The starting design was an antibody Fv against an archaeal winged helix-turn-helix domain-containing protein.

Target: MGQAEVVNFLKKCEKPVTRKEIADGLNWDPIRVSRLLKDLLKGKDIDFIEHQRDEASKLVGYVLLRRTRFFFLVEGYGD

Starting design: VH: EVQLVQSGGDLVQPGGSLRLSCAVSGFKVKKRAMTWVRQAPGRGLEWVSLIFPLGVTYYADSVKGRFTISRDNSKNTLYLQMNSLRVEDTAVYYCARVPRYRGTDGKHAYWGQGTLVTVSS VL: DIQMTQSPSALSASVGDRVTITCQASQDIDSYLNWYQQKPGKAPKLLIYDADSLQTGVPSRFSGGGSGTDFTFTISSLQPEDIATYYCHQTRSLPFTFGQGTKVELK

In silico complex, binder last:
């Protein structure tokens, strides 16, 4: 299923991260990661903070085309 | 019982500095996203800053570079360090835990009582 | 930034009246919208979260609806204690912005 691997990746992150960063970090197809993120959001295991395009581009260090979600584990996950 | 008790408001001159405190009981600040929101006299609410459980911080453009949100997890206290204060920073400042889309966190909206910061010659 | 526009800016109504306030977002915010009540000298009080979910302890005369960009807040039967300013607040995208507020007064 892959959900556990996404969660374990996010546990290791020190900040919220984009879908692309997750896909690159797992060496997985971005479409697979998108489906897993959708399921994890629905299950309330993860959440996101979203930035407008210019701020999101500054955060990742390259130009993004639109507002961009940065994902993280729901506050108190595993409590 | 959750309480957010604020202190540190004062009258300061432009260019001055001030540190606001928000002592929290009823939950651990290190486990929750915490925010500062301000309200100028007679005006609406304006988001100022956000700190995540992992310590990542975000700021409104109007305060970026001048304000620093931080916390002391051992004292369960949130801070806002305000430097290079301007007259337009005059406002009541609220610390808060504000709900998101997530249903569980949505039930946990808590606000401090507010503290007035006045920046005037 | 996502601009939140409330209508009306102010209204006067009688006890028992149905009061409706609208909030429009300049970008899609799904259901990441909260409604707050604020009385003079007090911190905002959360009434509605997730666009339509009633906060614990809030009277059932308060309700919210909508998604995407168009949202409504309704007081089904105005009470004297409901005199306050009401704000919508989006938490979809930083900076988290508020509407300009709607002042509700008794006629």
């Amino acid at each position: 299923m892959g959900q556990a691997e996404v969660v374990n990746f996010l546990k290791k992150c020190e900040k919220p991260v984009t879908r692309k960063e997750i896909a690159d970090g797992l060496n997985w197809d971005p479409i697979r990661v998108s489906r897993l993120l959708k399921d994890l959001l629905k299950g309330k295991d993860i959440d996101f903070i979203e930035h407008q395009r210019d701020e999101a581009s500054k955060l990742v260090g390259y130009v993004l085309l639109r507002r961009t979600r940065f994902f993280f584990l729901v506050e108190g996950y595993g409590d | 019982e959750v309480q957010l008790v604020q202190s540190g408001g004062d009258l300061v001159q432009p260019g001055g500095s001030l540190r606001l405190s928000c002592a929290v009981s009823g939950f651990k600040v290190k486990k929750r996203a915490m925010t500062w929101v301000r309200q100028a006299p007679g005006r609406g609410l304006e988001w100022v800053s956000l700190i995540f459980p992992l310590g990542v911080t975000y700021y409104a453009d109007s305060v970026k570079g001048r304000f620093t949100i931080s916390r002391d997890n051992s004292k369960n206290t949130l801070y806002l360090q305000m430097n290079s204060l301007r007259v337009e920073d005059t406002a009541v400042y609220y610390c808060a835990r504000v709900p998101r889309y997530r249903g569980t966190d949505g039930k946990h909206a808590y606000w401090g009582q507010g503290t007035l910061v006045t920046v005037s010659s | 930034d996502i601009q939140m526009t409330q209508s009306p800016s102010a209204l006067s109504a009688s006890v028992g009246d149905r009061v409706t306030i609208t909030c429009q977002a300049s970008q899609d915010i799904d259901s990441y919208l909260n409604w707050y009540q604020q009385k003079p000298g007090k911190a905002p009080k959360l009434l509605i979260y997730d666009a339509d979910s009633l906060q614990t302890g809030v009277p059932s005369r308060f309700s919210g609806g909508g998604s995407g960009t168009d949202f409504t807040f309704t007081i089904s039967s105005l009470q004297p204690e409901d005199i306050a300013t009401y704000y919508c607040h989006q938490t979809r995208s930083l900076p988290f912005t508020f509407g300009q507020g709607t002042k509700v007064e008794l006629k």

All structures and outcomes here came from a prediction model, and real binding may differ. Numbering runs sequentially along each chain; binder residues are marked heavy or light, and the rest are the target's.

The Fv sat across the target strand running from D47 to H51. Heavy F52, heavy Y58, light L94 and light F96 gathered around I49. Heavy R100 formed a salt bridge with D47, and light R92 another with E50. Toward the edges, light Q27 hydrogen-bonded to Q52 and R67, and heavy K64 paired with E55.

## Trial 1: Around K15 and R67

Heavy V56R, heavy G103H, light Q27A and light F96L made the modelled interaction much weaker. The new arginine added P16 to its contact with K15, and the histidine settled against K44. But alanine could not make light Q27's hydrogen bonds, and light L96 no longer held I49. Those losses probably outweighed the gains.

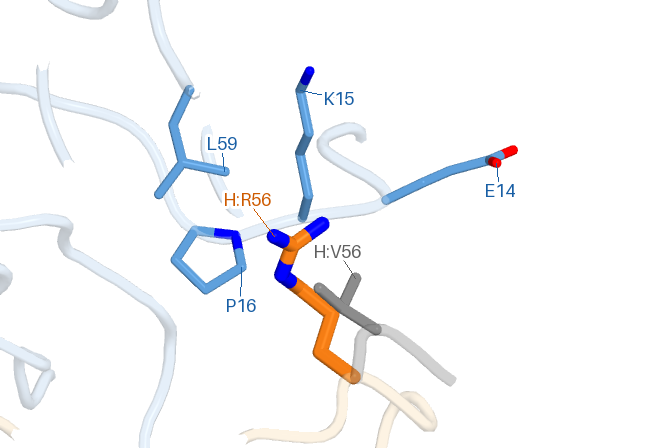
Heavy V56R beside target K15 and P16, with the old side chain gray, the new one orange and the target's residues blue. Here and below, any dashes link polar atoms that lie close in one sampled model; some don't hold up in repeat predictions, and the text doesn't count them.

## Trial 2: Tryptophan and glutamate

With heavy F52W and light Q27E, predicted affinity fell sharply, and the model could not place the binder reliably. Heavy F52 had rested on P16, I49 and F72, where tryptophan may have been too bulky. Glutamate also lacks light Q27's hydrogen-bond donor, so either swap could have mattered.

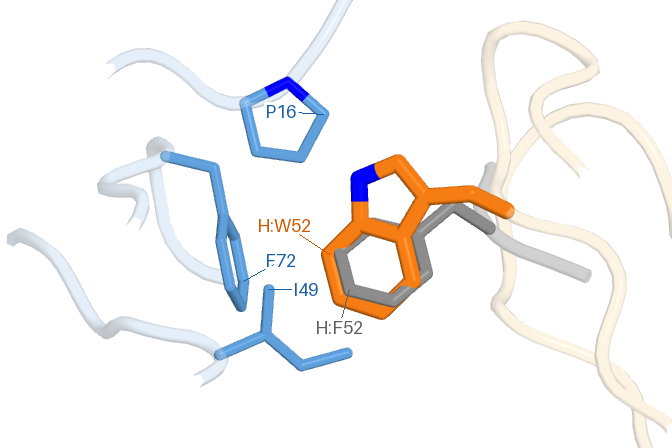
Heavy F52W with target P16, I49 and F72.

## Trial 3: Around D47 and F48

Heavy L54V, heavy Y58F, heavy R100N and light Y32Q gave a design far less likely to bind, by the model. The first two kept their contacts. Short, neutral heavy N100 lost the D47 salt bridge and the hydrogen bond to F48's backbone, while light Q32 only grazed F48. Loosening that end of the strand, with nothing replacing those bonds, was a plausible cause.

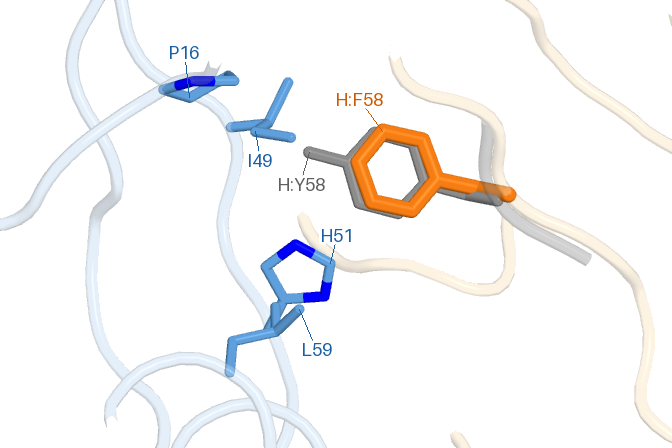
Heavy Y58F with target I49 and H51.

## Trial 4: Four loops

Predicted affinity dropped steeply after heavy R32S, heavy R100H, light D30W and light L94H. No dependable pose emerged. Among the residues replaced, heavy R100 had paired with D47, and light L94 had leaned on I49, a greasy neighbor that may suit histidine less well.

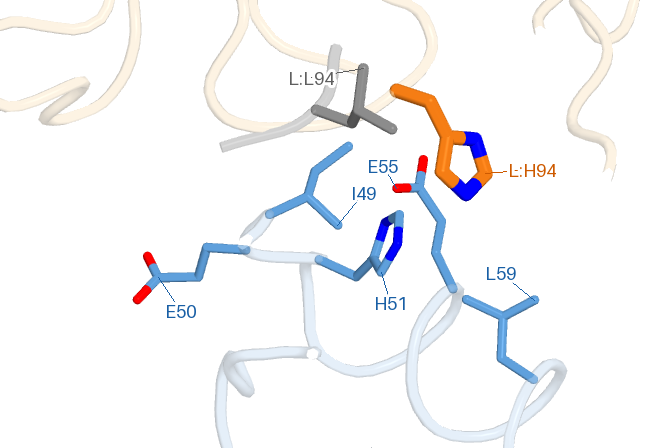
Light L94H near target I49, E50 and H51.

## Trial 5: Around E50

The modelled interaction weakened greatly with heavy M34S, heavy H108Y, light D52S and light R92Y. Only the last swap touched the target. Tyrosine still lay against F48 and E50 and gained a hydrogen bond to R69, but gave up the E50 salt bridge. That charge pair may have been valuable, though the other swaps could have disturbed the loops indirectly.

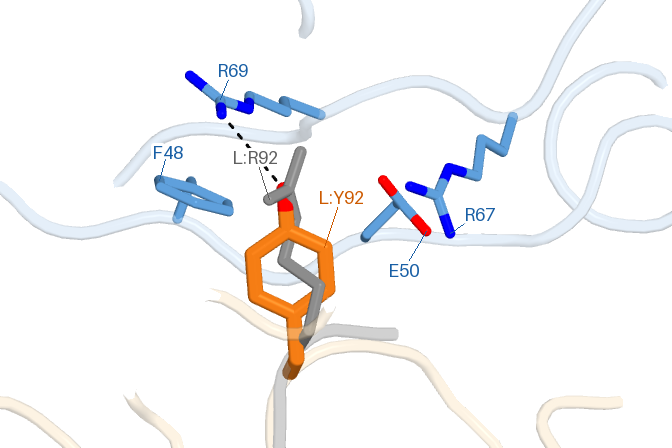
Light R92Y among target F48, E50, R67 and R69.

## Trial 6: Hydrophobic side chains

Heavy Y58L, heavy G103L, light Q27W and light D30I left the binder much less likely to bind, by the model. Its position became uncertain, so no new contacts could be read. The swaps had removed heavy Y58's ring from I49 and H51, and light Q27's amide from Q52 and R67.

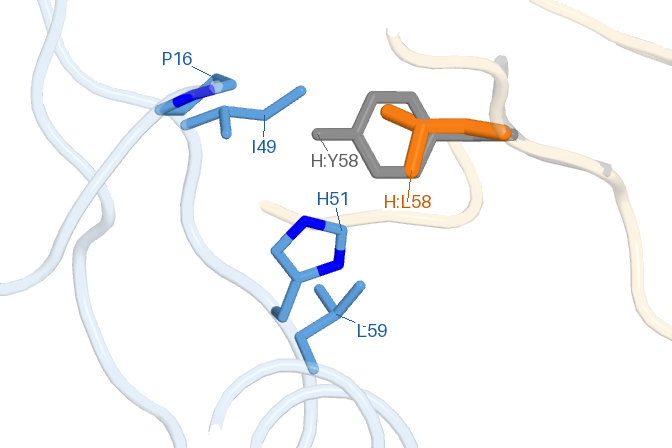
Heavy Y58L with target I49 and H51.

## Trial 7: Two swaps in heavy CDR2

Heavy L50I and heavy Y58F lowered predicted affinity by a wide margin. Heavy position 50 lost its faint touch on I49, and heavy F58 kept H51 but traded I49 for L59. Heavy F52 also came off P16. Even conservative swaps apparently shifted how this loop sat.

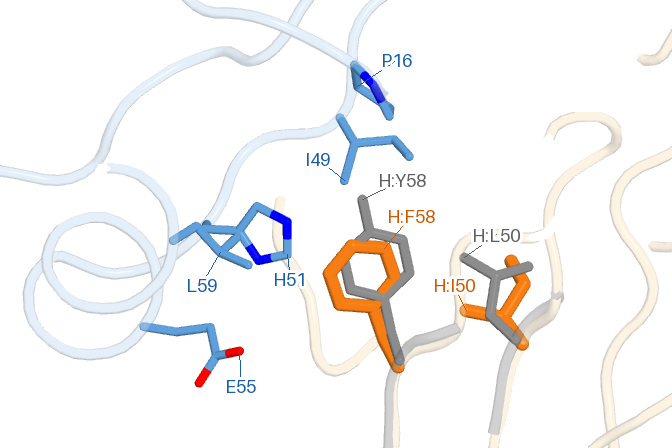
Heavy Y58F and heavy L50I near target I49, H51 and L59.

## Trial 8: Polar residues in heavy CDR2

The pair heavy F52K and heavy L54N made the modelled interaction far weaker. The model found no convincing placement. Heavy L54 had rested against E14, and heavy F52 against P16, I49 and F72, a nonpolar patch likely to be a poor home for lysine's charge.

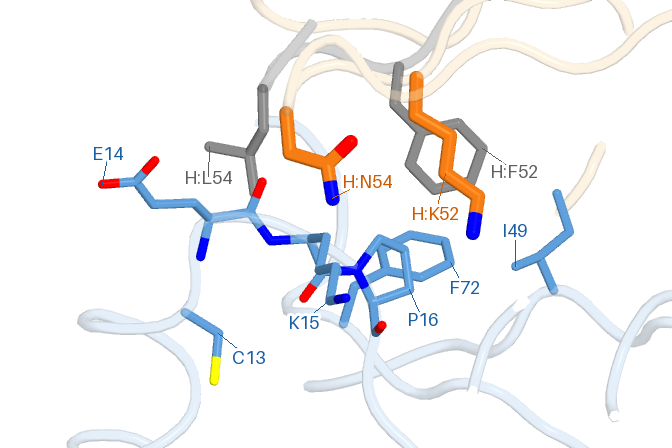
Heavy L54N and heavy F52K, laid onto the incumbent's pose, near target E14, P16, I49 and F72.

## Trial 9: Moving the rings

After heavy Y58N, heavy G103F, heavy D105S and light R92W, predicted affinity was far lower. Again the pose was unresolved. Serine removed a negative charge near E75, which might have helped, but heavy Y58's ring and light R92's charge went too.

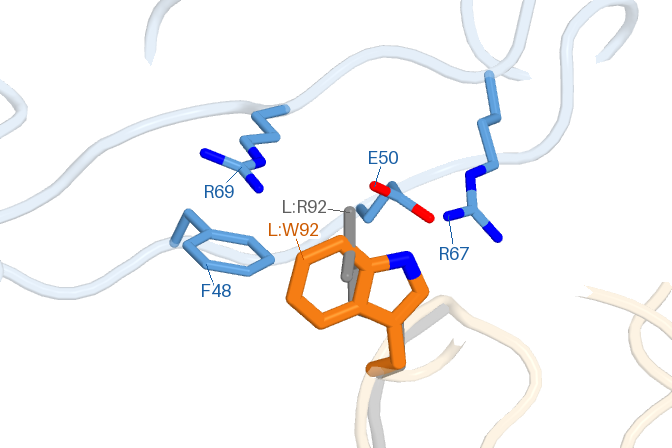
Light R92W, laid onto the incumbent's pose, near target F48, E50, R67 and R69.

## Trial 10: Two swaps in heavy CDR3

Heavy Y101F and heavy H108N strengthened the modelled interaction, and this design became the incumbent. Heavy Y101 had made no lasting contact, whereas phenylalanine nestled against I49 and F72. Shedding the hydroxyl plausibly let the ring enter that hydrophobic patch, although heavy N108, clear of the target, may have contributed indirectly. Heavy A33 lost its backbone hydrogen bond to E75.

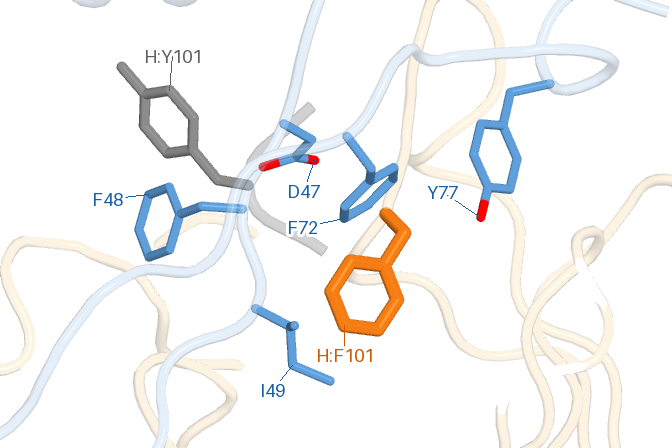
Heavy Y101F with target I49 and F72, the old binder laid onto the new pose.

## Trial 11: Near D45 and F48

Predicted affinity stayed about level with heavy T104R and light Y32F, and the incumbent remained. Arginine formed a new salt bridge with D45, while light F32 met F48 as tyrosine had. The extra charge pair brought no evident net gain, perhaps because water competes for such pairs at a surface.

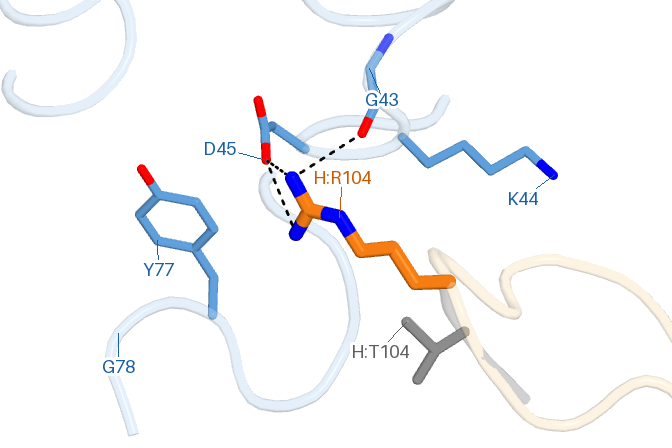
Heavy T104R near target K44 and D45.

## Trial 12: Serine and tyrosine

Heavy T104S with light R92Y was far less likely to bind than the incumbent, by the model. Heavy position 104 stayed off the target. Light Y92 again gained a hydrogen bond to R69 and lost the E50 salt bridge, while light D28 let go of R67. The repeat suggested that arginine suited this spot despite the positive R67 and R69 nearby.

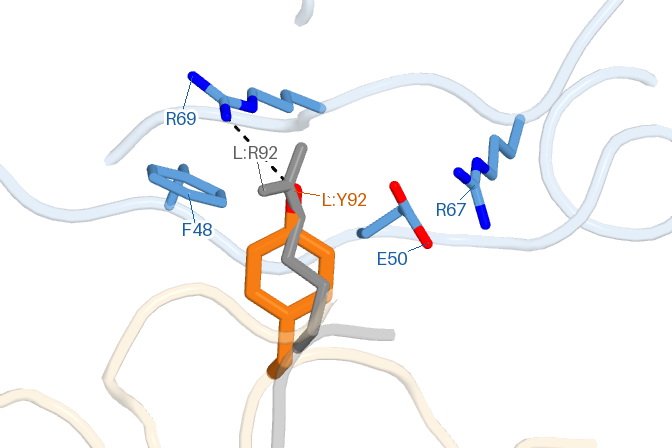
Light R92Y with target F48, E50, R67 and R69.

## Trial 13: Both sides of the strand

A large fall in predicted affinity followed heavy F52L, heavy V56R, light Y32H and light R92S. Heavy L52 kept only F72, and heavy R56 added P16. Light H32 merely brushed F48, and light S92 was too short to cover F48 and had no charge for E50. Thinner coverage of the strand probably hurt.

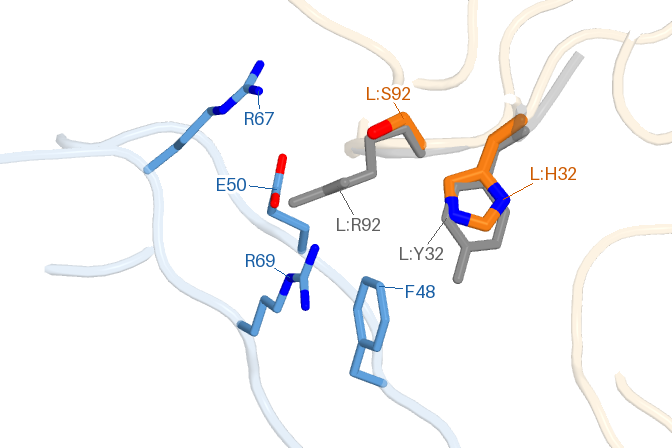
Light R92S and light Y32H near target F48 and E50.

## Trial 14: Methionine and glutamate

The modelled interaction got weaker with heavy F101M and heavy D105E. Flexible methionine lay along D47 and F48, leaving the I49 and F72 site the ring had occupied. Heavy position 105 had no stable contact before or after, so the ring's removal was the likelier cause.

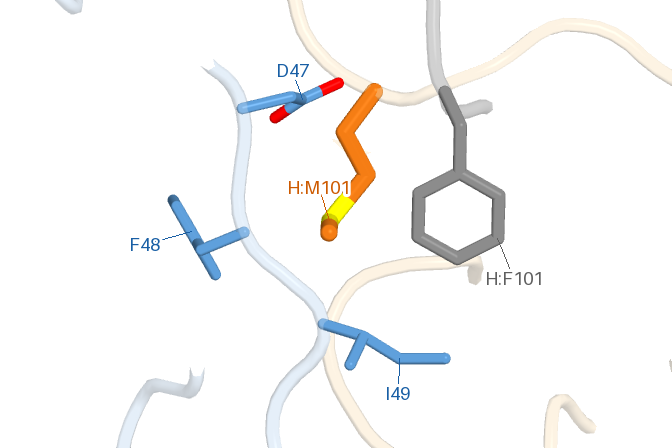
Heavy F101M with target D47, F48 and I49, the old binder laid onto the new pose.

## Trial 15: Lysine beside E50

Heavy R32M, heavy T104F, light Y32M and light R92K cut predicted affinity sharply. Neither heavy swap engaged the target, and light M32 kept F48. Light K92 stayed close to R67 and R69 but made no salt bridge with E50. Positive charge alone seemed insufficient; arginine's reach and broad tip may have mattered.

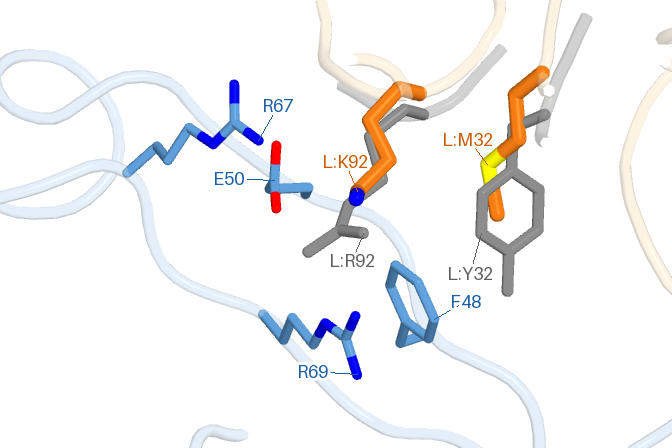
Light R92K and light Y32M near target F48, E50, R67 and R69.

## Trial 16: Four heavy chain swaps

Predicted affinity rose with heavy F52L, heavy L54K, heavy R100I and heavy G103R, making this the new incumbent. Heavy I100 gave up the D47 salt bridge, but heavy R103 took it over. Where glycine had only skimmed V74, arginine lay along L41, K44 and D47 and hydrogen-bonded to L41's backbone. Heavy K54 traded packing on E14 for a hydrogen bond to C13's backbone, while heavy L52 kept only glancing contacts. The relocated arginine offered an appealing explanation, though no swap was tested alone.

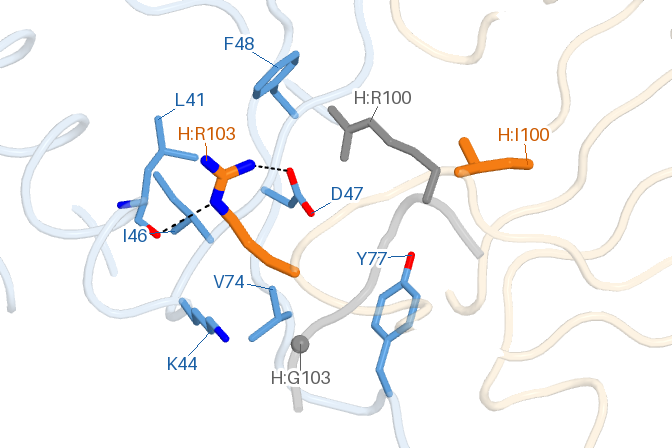
Heavy G103R and heavy R100I near target L41, K44, D47 and F48.

## Trial 17: Around V74 and Y77

Heavy R32Y, heavy R102K, heavy T104S and light T91D made binding less likely, by the model. In the incumbent, heavy R32 had reached G78 and D79; tyrosine held neither. Heavy K102 lost a backbone hydrogen bond to D47, heavy S104 kept V74 but lost Y77, and light D91 stayed clear. Heavy F101 also slipped off F48 and I49, suggesting that heavy CDR3 had loosened.

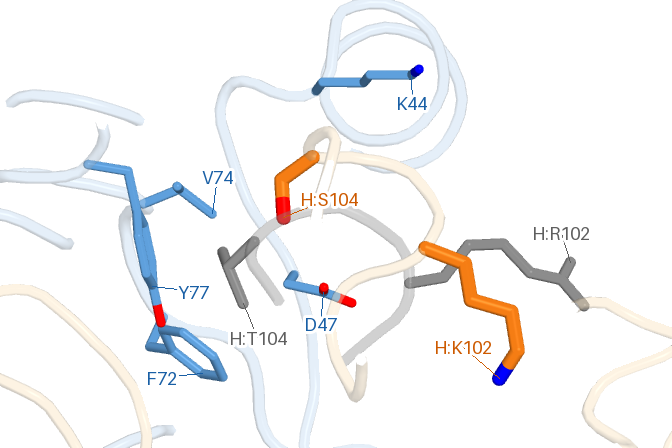
Heavy T104S and heavy R102K near target K44, D47, V74 and Y77.

## Trial 18: Near I49 and Q52

The modelled interaction became much weaker with heavy L50N, heavy L52F, heavy D105E and light S93Y. No trustworthy pose remained, even with the original phenylalanine back at heavy position 52. Light S93 had hydrogen-bonded to E50 and Q52, where tyrosine may not have fitted, but the cause stayed unclear.

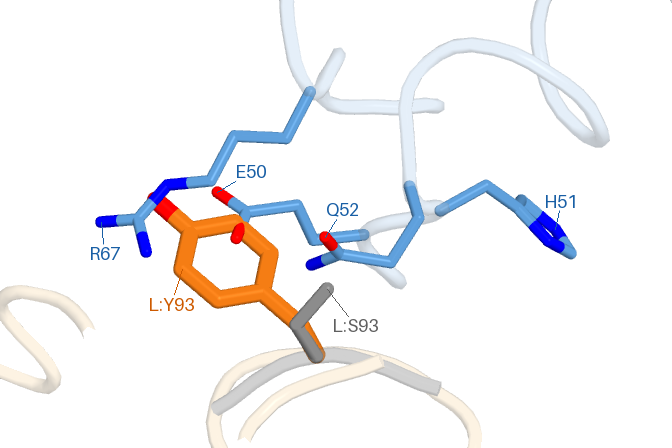
Light S93Y, laid onto the incumbent's pose, near target E50 and Q52.

## What this target wants

The best design came from trial 16. It carried heavy Y101F and heavy H108N from trial 10, plus heavy F52L, heavy L54K, heavy R100I and heavy G103R. Its interface was confidently modelled, and its predicted affinity was far above the start's.

Final design: VH: EVQLVQSGGDLVQPGGSLRLSCAVSGFKVKKRAMTWVRQAPGRGLEWVSLILPKGVTYYADSVKGRFTISRDNSKNTLYLQMNSLRVEDTAVYYCARVPIFRRTDGKNAYWGQGTLVTVSS VL: DIQMTQSPSALSASVGDRVTITCQASQDIDSYLNWYQQKPGKAPKLLIYDADSLQTGVPSRFSGGGSGTDFTFTISSLQPEDIATYYCHQTRSLPFTFGQGTKVELK

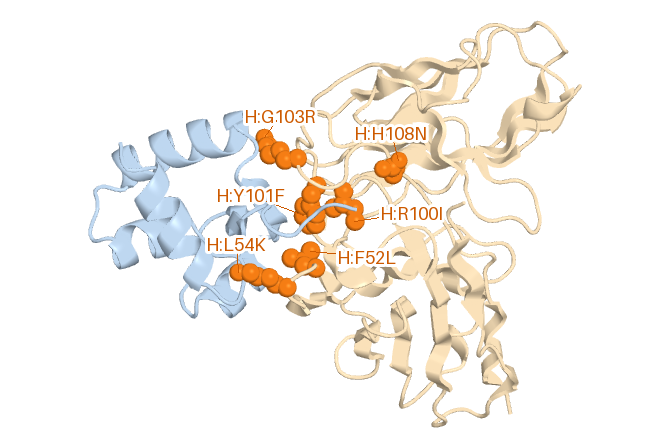
The whole final complex, with the target pale blue, the binder pale orange and side chains that differ from the start as orange spheres.

The predictions favored a binder that covered the hydrophobic F48, I49 and F72 and supplied arginines to the acidic D47 and E50. That meant phenylalanine at heavy 101, supported around I49 by heavy Y58 and light L94, with arginine at heavy 103 and light 92. Heavy R100 could go when heavy R103 took over D47.

At the edges, the favored design used polar partners: light Q27 and the small light S93 for Q52, heavy R32 for D79, heavy K64 for E55, and heavy K54 for C13's backbone.

The predictions argued against replacing heavy Y58, light Q27 or light R92, even with close relatives, and against leaving D47 unpaired or pulling heavy F101 off I49. Every swap came with others, so these were patterns rather than isolated effects. Added contacts often failed to help when the hold on the central strand loosened.